# An antibody Fv against a bacterial DUF4178 protein

The target was a bacterial protein containing DUF4178, a domain of unknown function; the sequence used may cover only one domain. The site spanned several strands and adjoining loops, mixing charged and aromatic side chains.

Target: MQKLSCPGCGAELTLQSSATVYLVCPYCKNTVIHDRDWKSFGLMADLPLEVTPLQIGSQGLYADEGFELIGRQRIRWENGYWTEWAALFPKGRIGFLSEAQGHWMMSFPVPLAKPIADAKLLWAGKTFSIDKTGTFRVVDAKRARCIGIEGELPFTPKLNEEILYLDSTDDNNRFMGVEIIEATGEHRAFLGKYVDFKDFKFKNLRKLDGW

Starting Fv: VH: EVQLQESGPSLVKPSQTLSLTCSVTGDSRRSLLLSWIRKFPGNKLEYMGYITKHGNTNYHPSLKSRISITRDTSKNQHYLQLSSVTTEDTATYYCANNFFKYWGEGTLVTVSA VL: DIVLTQSPATLSVTPGDSVSLSCRASQSASGYLHWYQQKSHESPRLLIKYTSKLQSGIPSRFSGSGSGTDFTLSINSVETEDFGMYFCQQDENKPWTFGGGTKLEIK

A model of the two together, with the target as the first chain:
């Protein structure tokens, strides 16, 4: 486990993942980014508590592997919010857990050799292909932005930048998420599956009425 | 397995609002894109509209002034409202999800005085 | 709107015959053309997606072909359970549309 002193407040921080390049100090809320060294990039606003019992430190199972939630992104769009969790798996693998409207998804980054052609024209019903992965049909497309982070991430998020999010599926019940950063044209792809919440067998949950 | 089931009144008077519910039981993966389709007397099928899991809607242009599709994720339901109905709206109404891969049993709605 | 014209409107056949059902689009549907079967008092059932992709649980006697504006559903050696309505459907452009159907009936 890697340790650092928070450049904002001096607190000792222990990183859960060797892949972490971005974190928010839990004590002072400074954003700390690794770019040759660890630098402070200003205060992160406090995020609201989640409406689900998940928290950083919650532990679950996926495909018989244990994971721990180590970070989250709060994503805002015209009609609401959702959260994407960074999930740490054995041997340092990072997955991403998200929930939208009662649908839970666990996904992992996949290589994207080239940007998806005409991605801005892909709305519900259109198909696209990712080389060596397959063909997927868009079920929802929306513009949203990350408005805040807690914990650790293995990438530098584009805070308050508009991102086109494509949610898609194939005939094998796979989930394909695509993120297109409008300002840079960068594309990211994530392959996974829909999962019933109970099948994660979560531990270390917040106590919430009705759960 | 999982089922889609339409529910609502079978008889509606002209000028009223037709309100239908689609309930999904079992596998919630059949709720990714939630649609309504109707079949007129004479076997003509018409796409009416959809709502996505994030709430984005698309409506057939001929219905856009009269149609509303909404959802309640806690109940695994989505709803059709069609205002100002006429006898020409008499049809069997289906919910059909995920690009019409999954269909409900259909419910006949008759519009008459 | 993409108008889908199905022909013939009715096709009378004897079990064991092989048949082809036509769907013509008023403008290109590319590969976004799908085929459904609907028997009396049943809901539509998806047979073929994307012109030619046979769906799980559908007998291999069904096949689809075509491109652009001209599409065909073929049934090799019709069985008695195959009688009913067949619809094509496109979702290349909105609004999404269905064809008028072909009734497959016993001769």
């Amino acid at each position: 486990m890697q340790k650092l002193s928070c450049p904002g407040c001096g607190a000792e921080l222990t990183l859960q993942s060797s892949a972490t390049v971005y974190l928010v100090c839990p004590y002072c809320k400074n954003t700390v980014i690794h770019d040759r060294d660890w630098k402070s990039f200003g205060l992160m606003a406090d995020l609201p508590l989640e409406v689900t019992p998940l928290q950083i430190g919650s532990q679950g199972l996926y495909a018989d592997e244990g994971f721990e939630l180590i970070g989250r992104q709060r994503i805002r769009w015209e009609n609401g919010y959702w959260t994407e969790w960074a999930a740490l798996f054995p041997k340092g693998r990072i997955g991403f857990l998200s929930e939208a409207q009662g649908h839970w998804m666990m996904s992992f980054p996949v290589p994207l050799a080239k940007p998806i052609a005409d991605a801005k024209l892909l709305w519900a019903g259109k198909t696209f292909s990712i080389d060596k992965t397959g063909t997927f049909r868009v079920v929802d497309a929306k513009r949203a932005r990350c408005i805040g982070i807690e914990g650790e991430l293995p990438f530098t998020p584009k805070l308050n930048e508009e991102i086109l999010y494509l949610d898609s599926t194939d005939d094998n019940n796979r989930f394909m998420g695509v993120e297109i950063i409008e300002a840079t044209g960068e594309h990211r792809a994530f392959l996974g599956k829909y999962v019933d919440f109970k099948d994660f067998k979560f531990k270390n949950l917040r106590k919430l009425d009705g759960w | 397995e999982v089922q889609l089931q339409e529910s609502g009144p079978s008889l509606v008077k002209p000028s009223q609002t037709l309100s239908l519910t689609c309930s999904v039981t079992g596998d919630s993966r059949r709720s990714l894109l939630l649609s309504w389709i109707r079949k007129f007397p004479g076997n003509k099928l018409e796409y009416m509209g959809y709502i996505t899991k994030h709430g984005n809607t698309n409506y057939h242009p001929s219905l856009k002034s009269r149609i509303s599709i909404t959802r309640d994720t806690s109940k695994n339901q989505h709803y059709l409202q069609l205002s100002s109905v006429t006898t020409e709206d008499t049809a069997t109404y289906y919910c059909a999800n995920n690009f019409f891969k999954y269909w409900g049993e259909g419910t006949l709605v008759t519009v008459s005085a | 709107d993409i108008v889908l014209t199905q022909s013939p409107a009715t096709l009378s056949v004897t079990p064991g015959d092989s048949v082809s059902l036509s769907c013509r689009a008023s403008q290109s549907a590319s590969g976004y053309l799908h085929w459904y079967q609907q028997k009396s008092h049943e809901s539509p059932r998806l047979l073929i997606k994307y012109t030619s992709k046979l769906q799980s649980g559908i007998p291999s006697r069904f096949s689809g072909s075509g491109s652009g504006t001209d599409f065909t559903l073929s049934i090799n050696s019709v069985e008695t359970e195959d009688f009913g309505m067949y619809f094509c459907q496109q979702d290349e452009n909105k609004p999404w549309t269905f064809g008028g159907g072909t009734k497959l009936e016993i001769k």

Every structure and outcome here came from computational prediction, and none from an experiment. Numbering runs sequentially along each chain and follows no antibody scheme. Binder residues are marked heavy or light; unmarked residues belong to the target. Each variant was built on and compared with the current lead, initially the starting Fv.

## The CDR3 loops and light CDR1

Heavy S31T + heavy F99R + light D91P was predicted to weaken binding greatly. Heavy Phe99 had packed against Gly125, Arg137 and Val139, light Asp91 had formed a salt bridge with Arg137, and heavy Ser31 had grazed His103. The variant could not be placed confidently. Adding a positive charge near Arg137 while removing a negative one may have contributed.

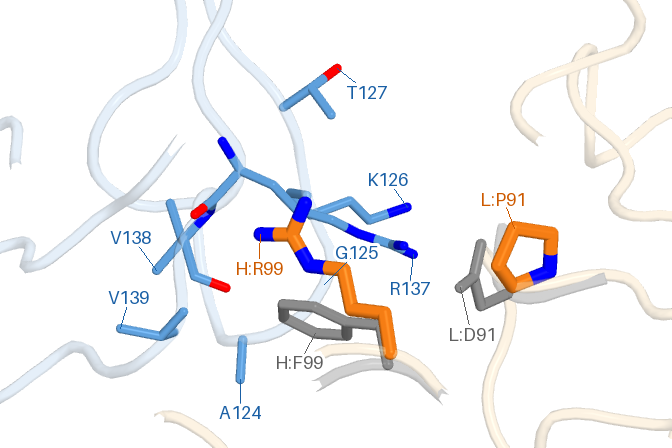
Heavy F99R and light D91P, laid onto the earlier design's pose near Gly125, Arg137 and Val139, with old side chains gray, new ones orange and target residues blue. Throughout, dashed lines are the polar contacts of just the one model drawn; the discussion ignores those that don't recur across predictions.

Light Y32D was expected to hurt. The CDR1 tyrosine had lain against Lys126 and Thr127, hydrogen bonding to the threonine's side chain and backbone. Aspartate gave no reliable pose, suggesting that a negative charge near Lys126 could not replace the ring and its hydroxyl.

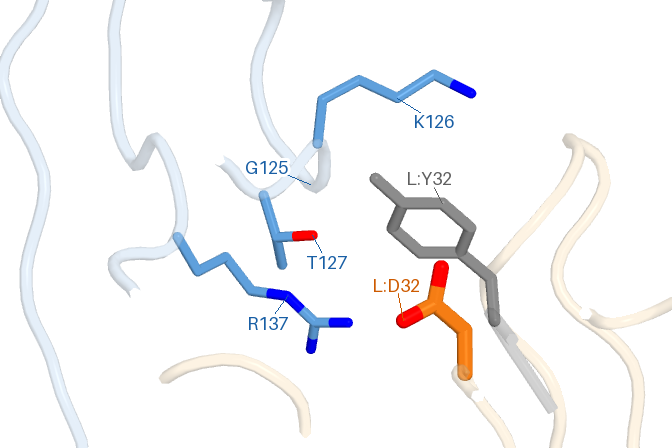
Light Y32D beside Lys126 and Thr127.

## Heavy CDR2 and the light-chain loops

Heavy H54K + heavy N56S + light E92N was predicted to strengthen binding greatly, and became the current lead. Heavy His54 had contacted Trp77, Ala100, Asp140 and Lys142. The lysine kept Ala100 and Lys142, reached Trp82 and formed a salt bridge with Asp167, a plausible benefit of its long, positively charged side chain.

Heavy Ser56 hydrogen bonded to Asp140 and Lys142, where asparagine had engaged Trp77, Asp140 and the Ala141 backbone. In CDR3, light Asn92 exchanged a salt bridge with Lys126 for a hydrogen bond. No substitution could be credited individually.

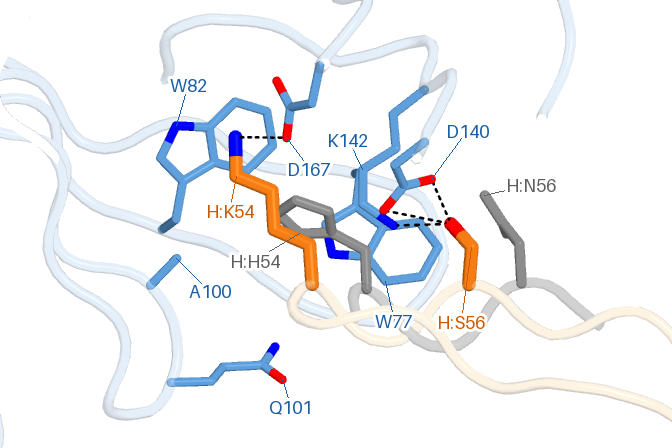
Heavy H54K and heavy N56S among Trp82, Asp140, Lys142 and Asp167.

A proline in CDR1, light Y32P, was predicted to weaken binding. The tyrosine's packing on Lys126 and hydrogen bonds to Thr127 disappeared, and proline made no lasting contact. Like aspartate, it probably lacked the reach and hydrogen-bond donor that suited this spot.

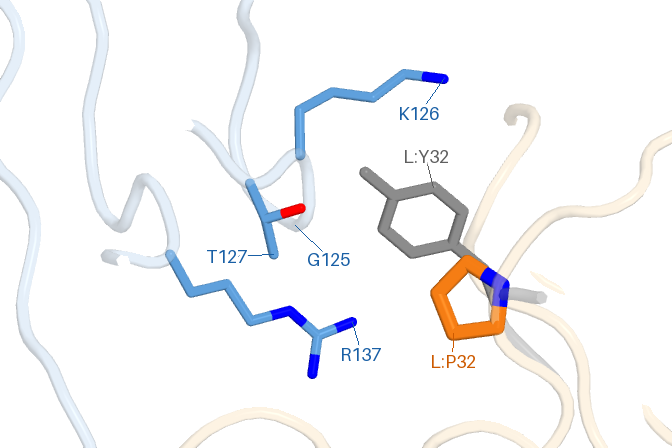
Light Y32P near Lys126 and Thr127.

Heavy S56W + heavy F99E + light N92E was expected to hurt badly. No trustworthy pose emerged. The substitutions removed heavy Ser56's hydrogen bonds to Asp140 and Lys142, put a charge where heavy Phe99 had packed on Val139, and restored the original glutamate beside Lys126. Crowding or lost hydrophobic packing were possible causes.

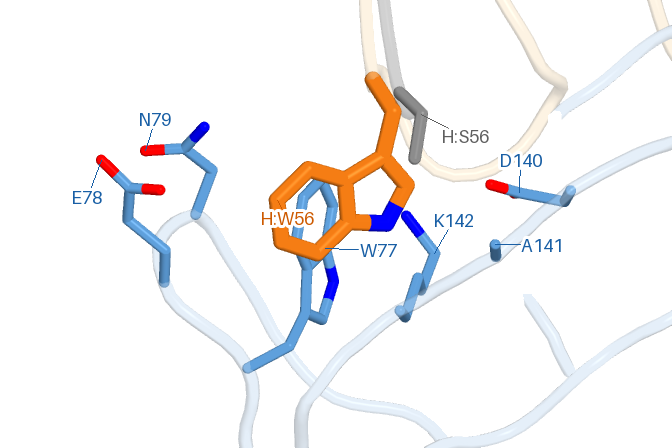
Heavy S56W, laid onto the earlier design's pose, near Trp77, Asp140 and Lys142.

With heavy T52H + light H34Q + light K49Y, binding was predicted to weaken sharply. Heavy Thr52 had hydrogen bonded to Asp140, light His34 in CDR1 had brushed Arg137, and framework light Lys49 had paired with Asp171. Tyrosine could not keep that salt bridge, but the variant's placement was too uncertain to assign a cause.

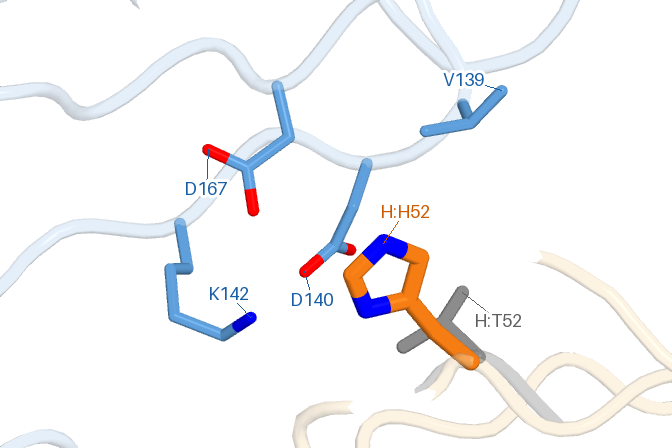
Heavy T52H beside Val139 and Asp140.

## The CDR1 loops and heavy CDR2

Heavy L32I + light Y32W was expected to hurt considerably. Heavy Leu32 had packed on Val139, Thr169 and Tyr194, while light Tyr32 had engaged Lys126 and Thr127. Both replacements kept the general chemistry but altered the shape, and tryptophan lacked the hydroxyl. No dependable pose was found.

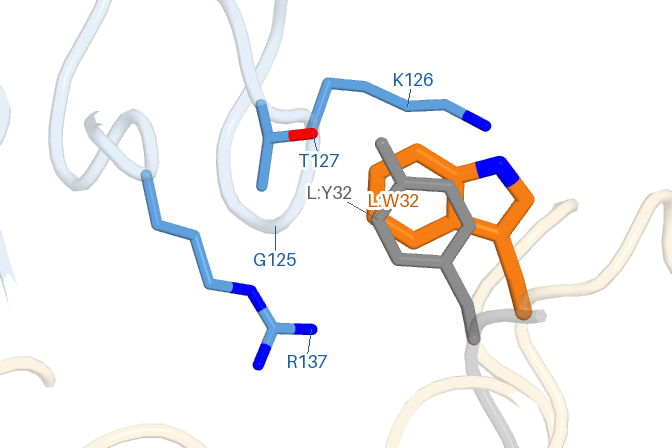
Light Y32W next to Lys126 and Thr127.

Heavy L32N was predicted to strengthen binding and was carried forward. Asparagine still packed on Val139 but gave up Thr169 and Tyr194. Heavy Tyr50 also loosened from Ala124, and heavy Lys54 lost a backbone hydrogen bond to Lys142. These losses did not explain the gain; a polar residue may simply have suited the loop better.

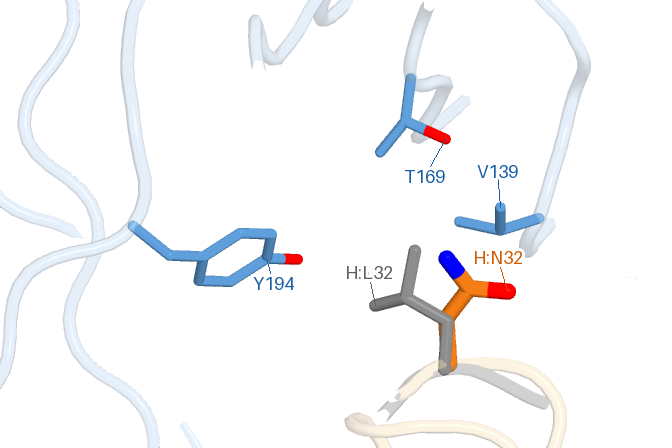
Heavy L32N with Val139, Thr169 and Tyr194.

For heavy R29F + heavy K54H + heavy S56N, the prediction was much weaker binding. Heavy Arg29 had rested along Tyr194, Val195 and Asp196, where a positive charge seemed a natural fit. The two reversions removed the lysine that paired with Asp167 and the serine that bonded to Asp140 and Lys142. The resulting pose was unresolved.

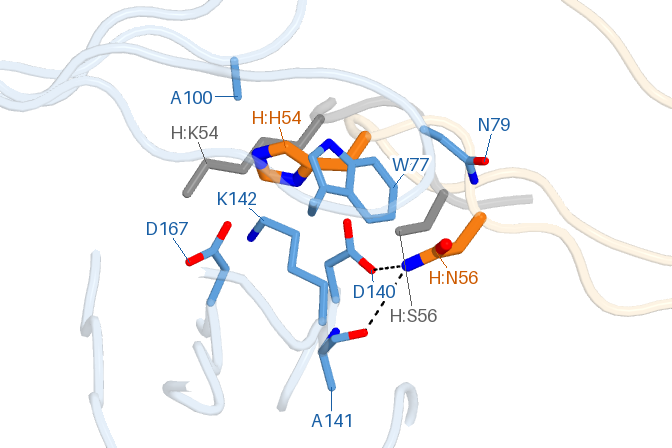
Heavy K54H and heavy S56N near Asp140, Lys142 and Asp167.

Heavy N32Q was expected to leave binding about unchanged, so asparagine stayed. Glutamine only skimmed Val139, Thr169 and Tyr194, while heavy Lys53 gained a hydrogen bond to His103. Either amide seemed acceptable, suggesting that close packing here was unnecessary.

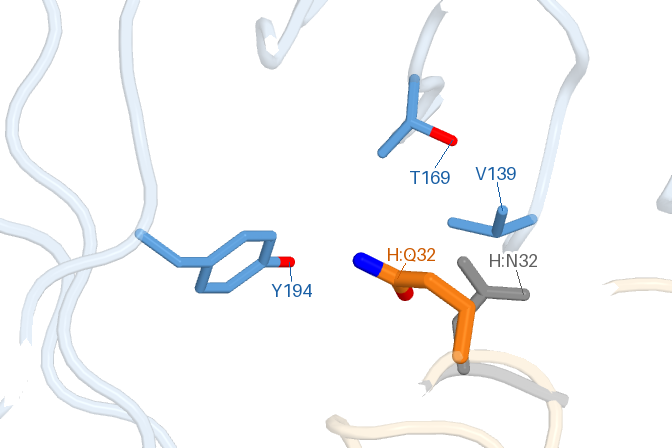
Heavy N32Q facing Val139, Thr169 and Tyr194.

## The CDR2 loops and the surface around Arg137 and Asp140

Heavy Y50Q + heavy S56P + light Y50W was predicted to weaken binding severely. Heavy Tyr50 had been in only faint contact with Ala124, whereas light Tyr50 had packed on Thr127 and Arg137 and hydrogen bonded to the arginine. Proline could not reproduce heavy Ser56's hydrogen bonds and may have distorted the loop. With no credible pose, the cause remained open.

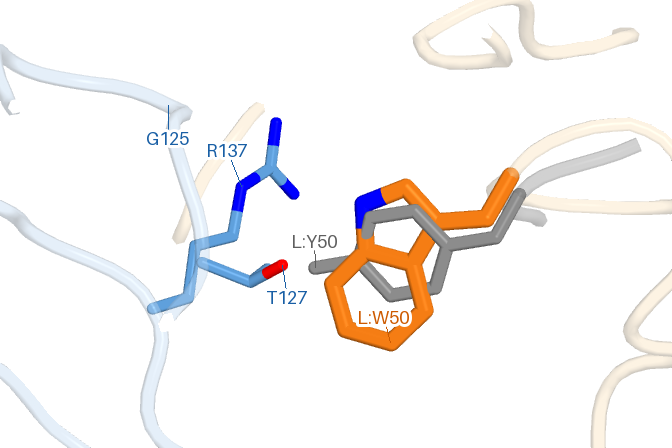
Light Y50W near Thr127 and Arg137.

Heavy K53L + heavy K54R + light Y32W was expected to hurt a great deal. Heavy Lys53 had packed on His103 and Tyr194, heavy Lys54 had reached past Trp82 to Asp167, and light Tyr32 had bonded to Thr127. Arginine preserved the charge but added bulk. The variant lacked a convincing pose, and light Trp32 again appeared only alongside other changes.

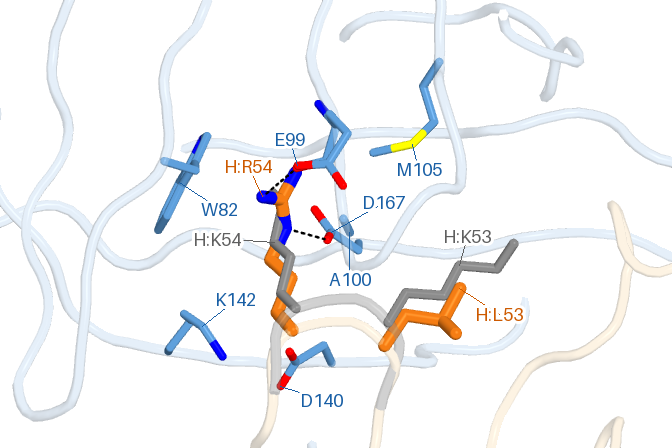
Heavy K54R and heavy K53L near Trp82, Lys142 and Asp167.

Binding was predicted to weaken markedly with heavy T52I + light D91E. Isoleucine packed on Val139 and Asp140 but lost threonine's hydrogen bond to the aspartate. The longer glutamate made only glancing contact with Gly125 and Arg137, losing the salt bridge, and light Lys49 sat close to the like-charged arginine. A hydrophobic group against Asp140 may have been costly.

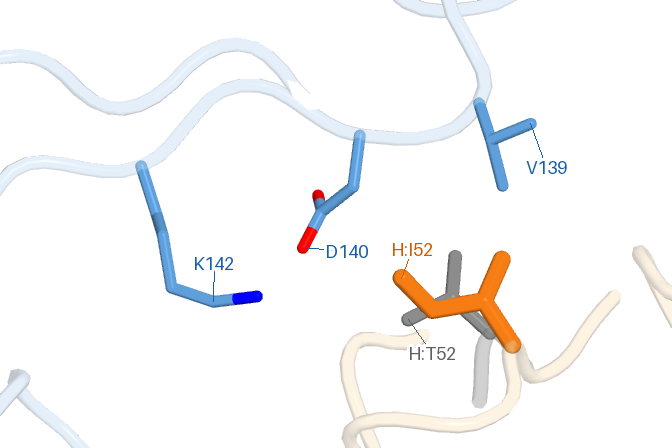
Heavy T52I against Val139 and Asp140.

Light D91I was expected neither to help nor to hurt, and was not kept. Isoleucine packed on Gly125 in place of the salt bridge, while heavy Asn98 picked up a hydrogen bond to Arg137. The salt bridge therefore looked replaceable, which pointed tentatively toward heavy T52I as the previous variant's problem.

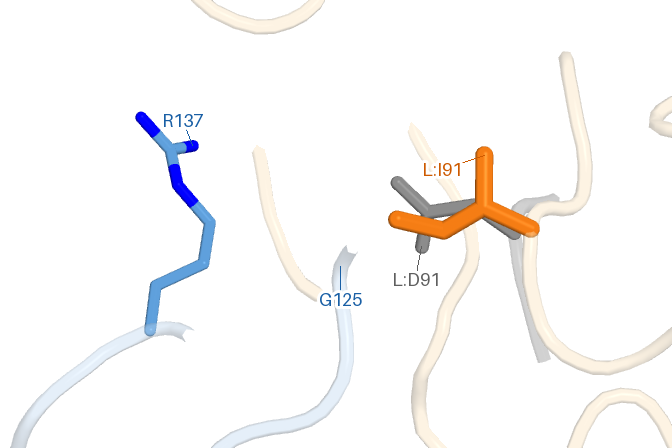
Light D91I beside Gly125 and Arg137.

Heavy T52S made little predicted difference to binding, and threonine remained. Serine kept both the packing and the hydrogen bond with Asp140, suggesting that the hydroxyl mattered more than the methyl group.

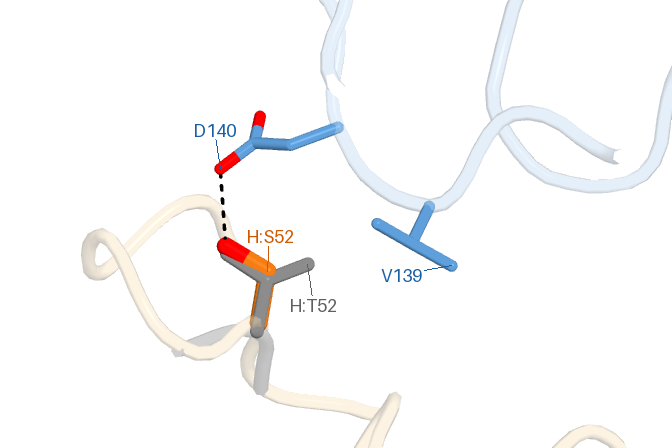
Heavy T52S next to Val139 and Asp140.

Heavy N32S + heavy T52I was predicted to weaken binding substantially. Serine lost asparagine's contact with Val139, and isoleucine again packed on Val139 and Asp140 without a hydrogen bond. Both variants containing heavy Ile52 fared poorly, consistent with a need for a hydroxyl, although neither isolated it.

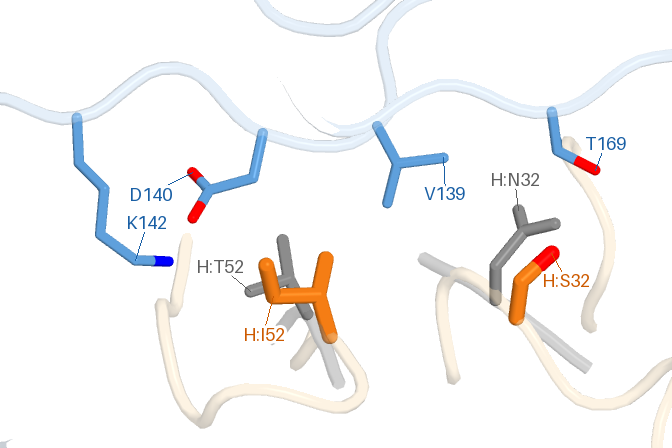
Heavy T52I and heavy N32S around Val139 and Asp140.

Heavy G55L + light Y50Q was expected to help, and became the current lead. Leucine packed on Gln101, which glycine had merely grazed. Glutamine largely withdrew from the tyrosine's contacts with Thr127 and Arg137, and light His34 now hydrogen bonded to Arg137. Light Tyr32 gained packing on Gly125 but lost its bond to the Thr127 side chain, and light Lys53 lost its salt bridge with Asp171. Either the added packing or the rearrangement could have supplied the gain.

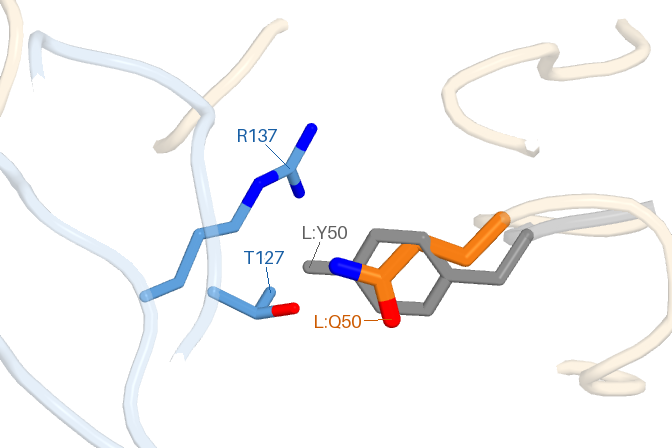
Light Y50Q beside Thr127 and Arg137.

## The whole interface

That variant was the best overall, with a confidently modelled interface and much stronger predicted binding than the start. It carried heavy L32N + H54K + G55L + N56S and light Y50Q + E92N.

Final Fv: VH: EVQLQESGPSLVKPSQTLSLTCSVTGDSRRSNLLSWIRKFPGNKLEYMGYITKKLSTNYHPSLKSRISITRDTSKNQHYLQLSSVTTEDTATYYCANNFFKYWGEGTLVTVSA VL: DIVLTQSPATLSVTPGDSVSLSCRASQSASGYLHWYQQKSHESPRLLIKQTSKLQSGIPSRFSGSGSGTDFTLSINSVETEDFGMYFCQQDNNKPWTFGGGTKLEIK

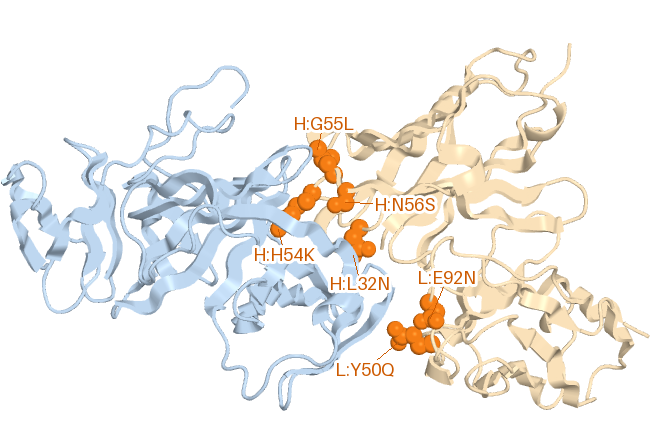
The final complex, with the target pale blue, the binder pale orange and side chains that differ from the start as orange spheres.

In heavy CDR2, the predictions favored a small hydroxyl residue at 52 for Asp140, lysine at 54 for Asp167, leucine at 55 against Gln101, and serine at 56 for Asp140 and Lys142. Support for the last three came from combined substitutions. An amide was preferred to leucine at heavy 32, near Val139. Heavy Arg29 on Tyr194 through Asp196, heavy Lys53 on His103 and heavy Phe99 on Arg137 and Val139 persisted, though none was tested alone.

In the light chain, the predictions favored tyrosine at 32 against Lys126 and Thr127. The final design also paired light Asn92 with Lys126 and light Lys49 with Asp171, while light 91 accepted aspartate or isoleucine.

The clearest substitutions to avoid were aspartate or proline at light 32. Less certainly, the predictions argued against isoleucine or histidine at heavy 52, tryptophan or proline at heavy 56, and either charge at heavy 99.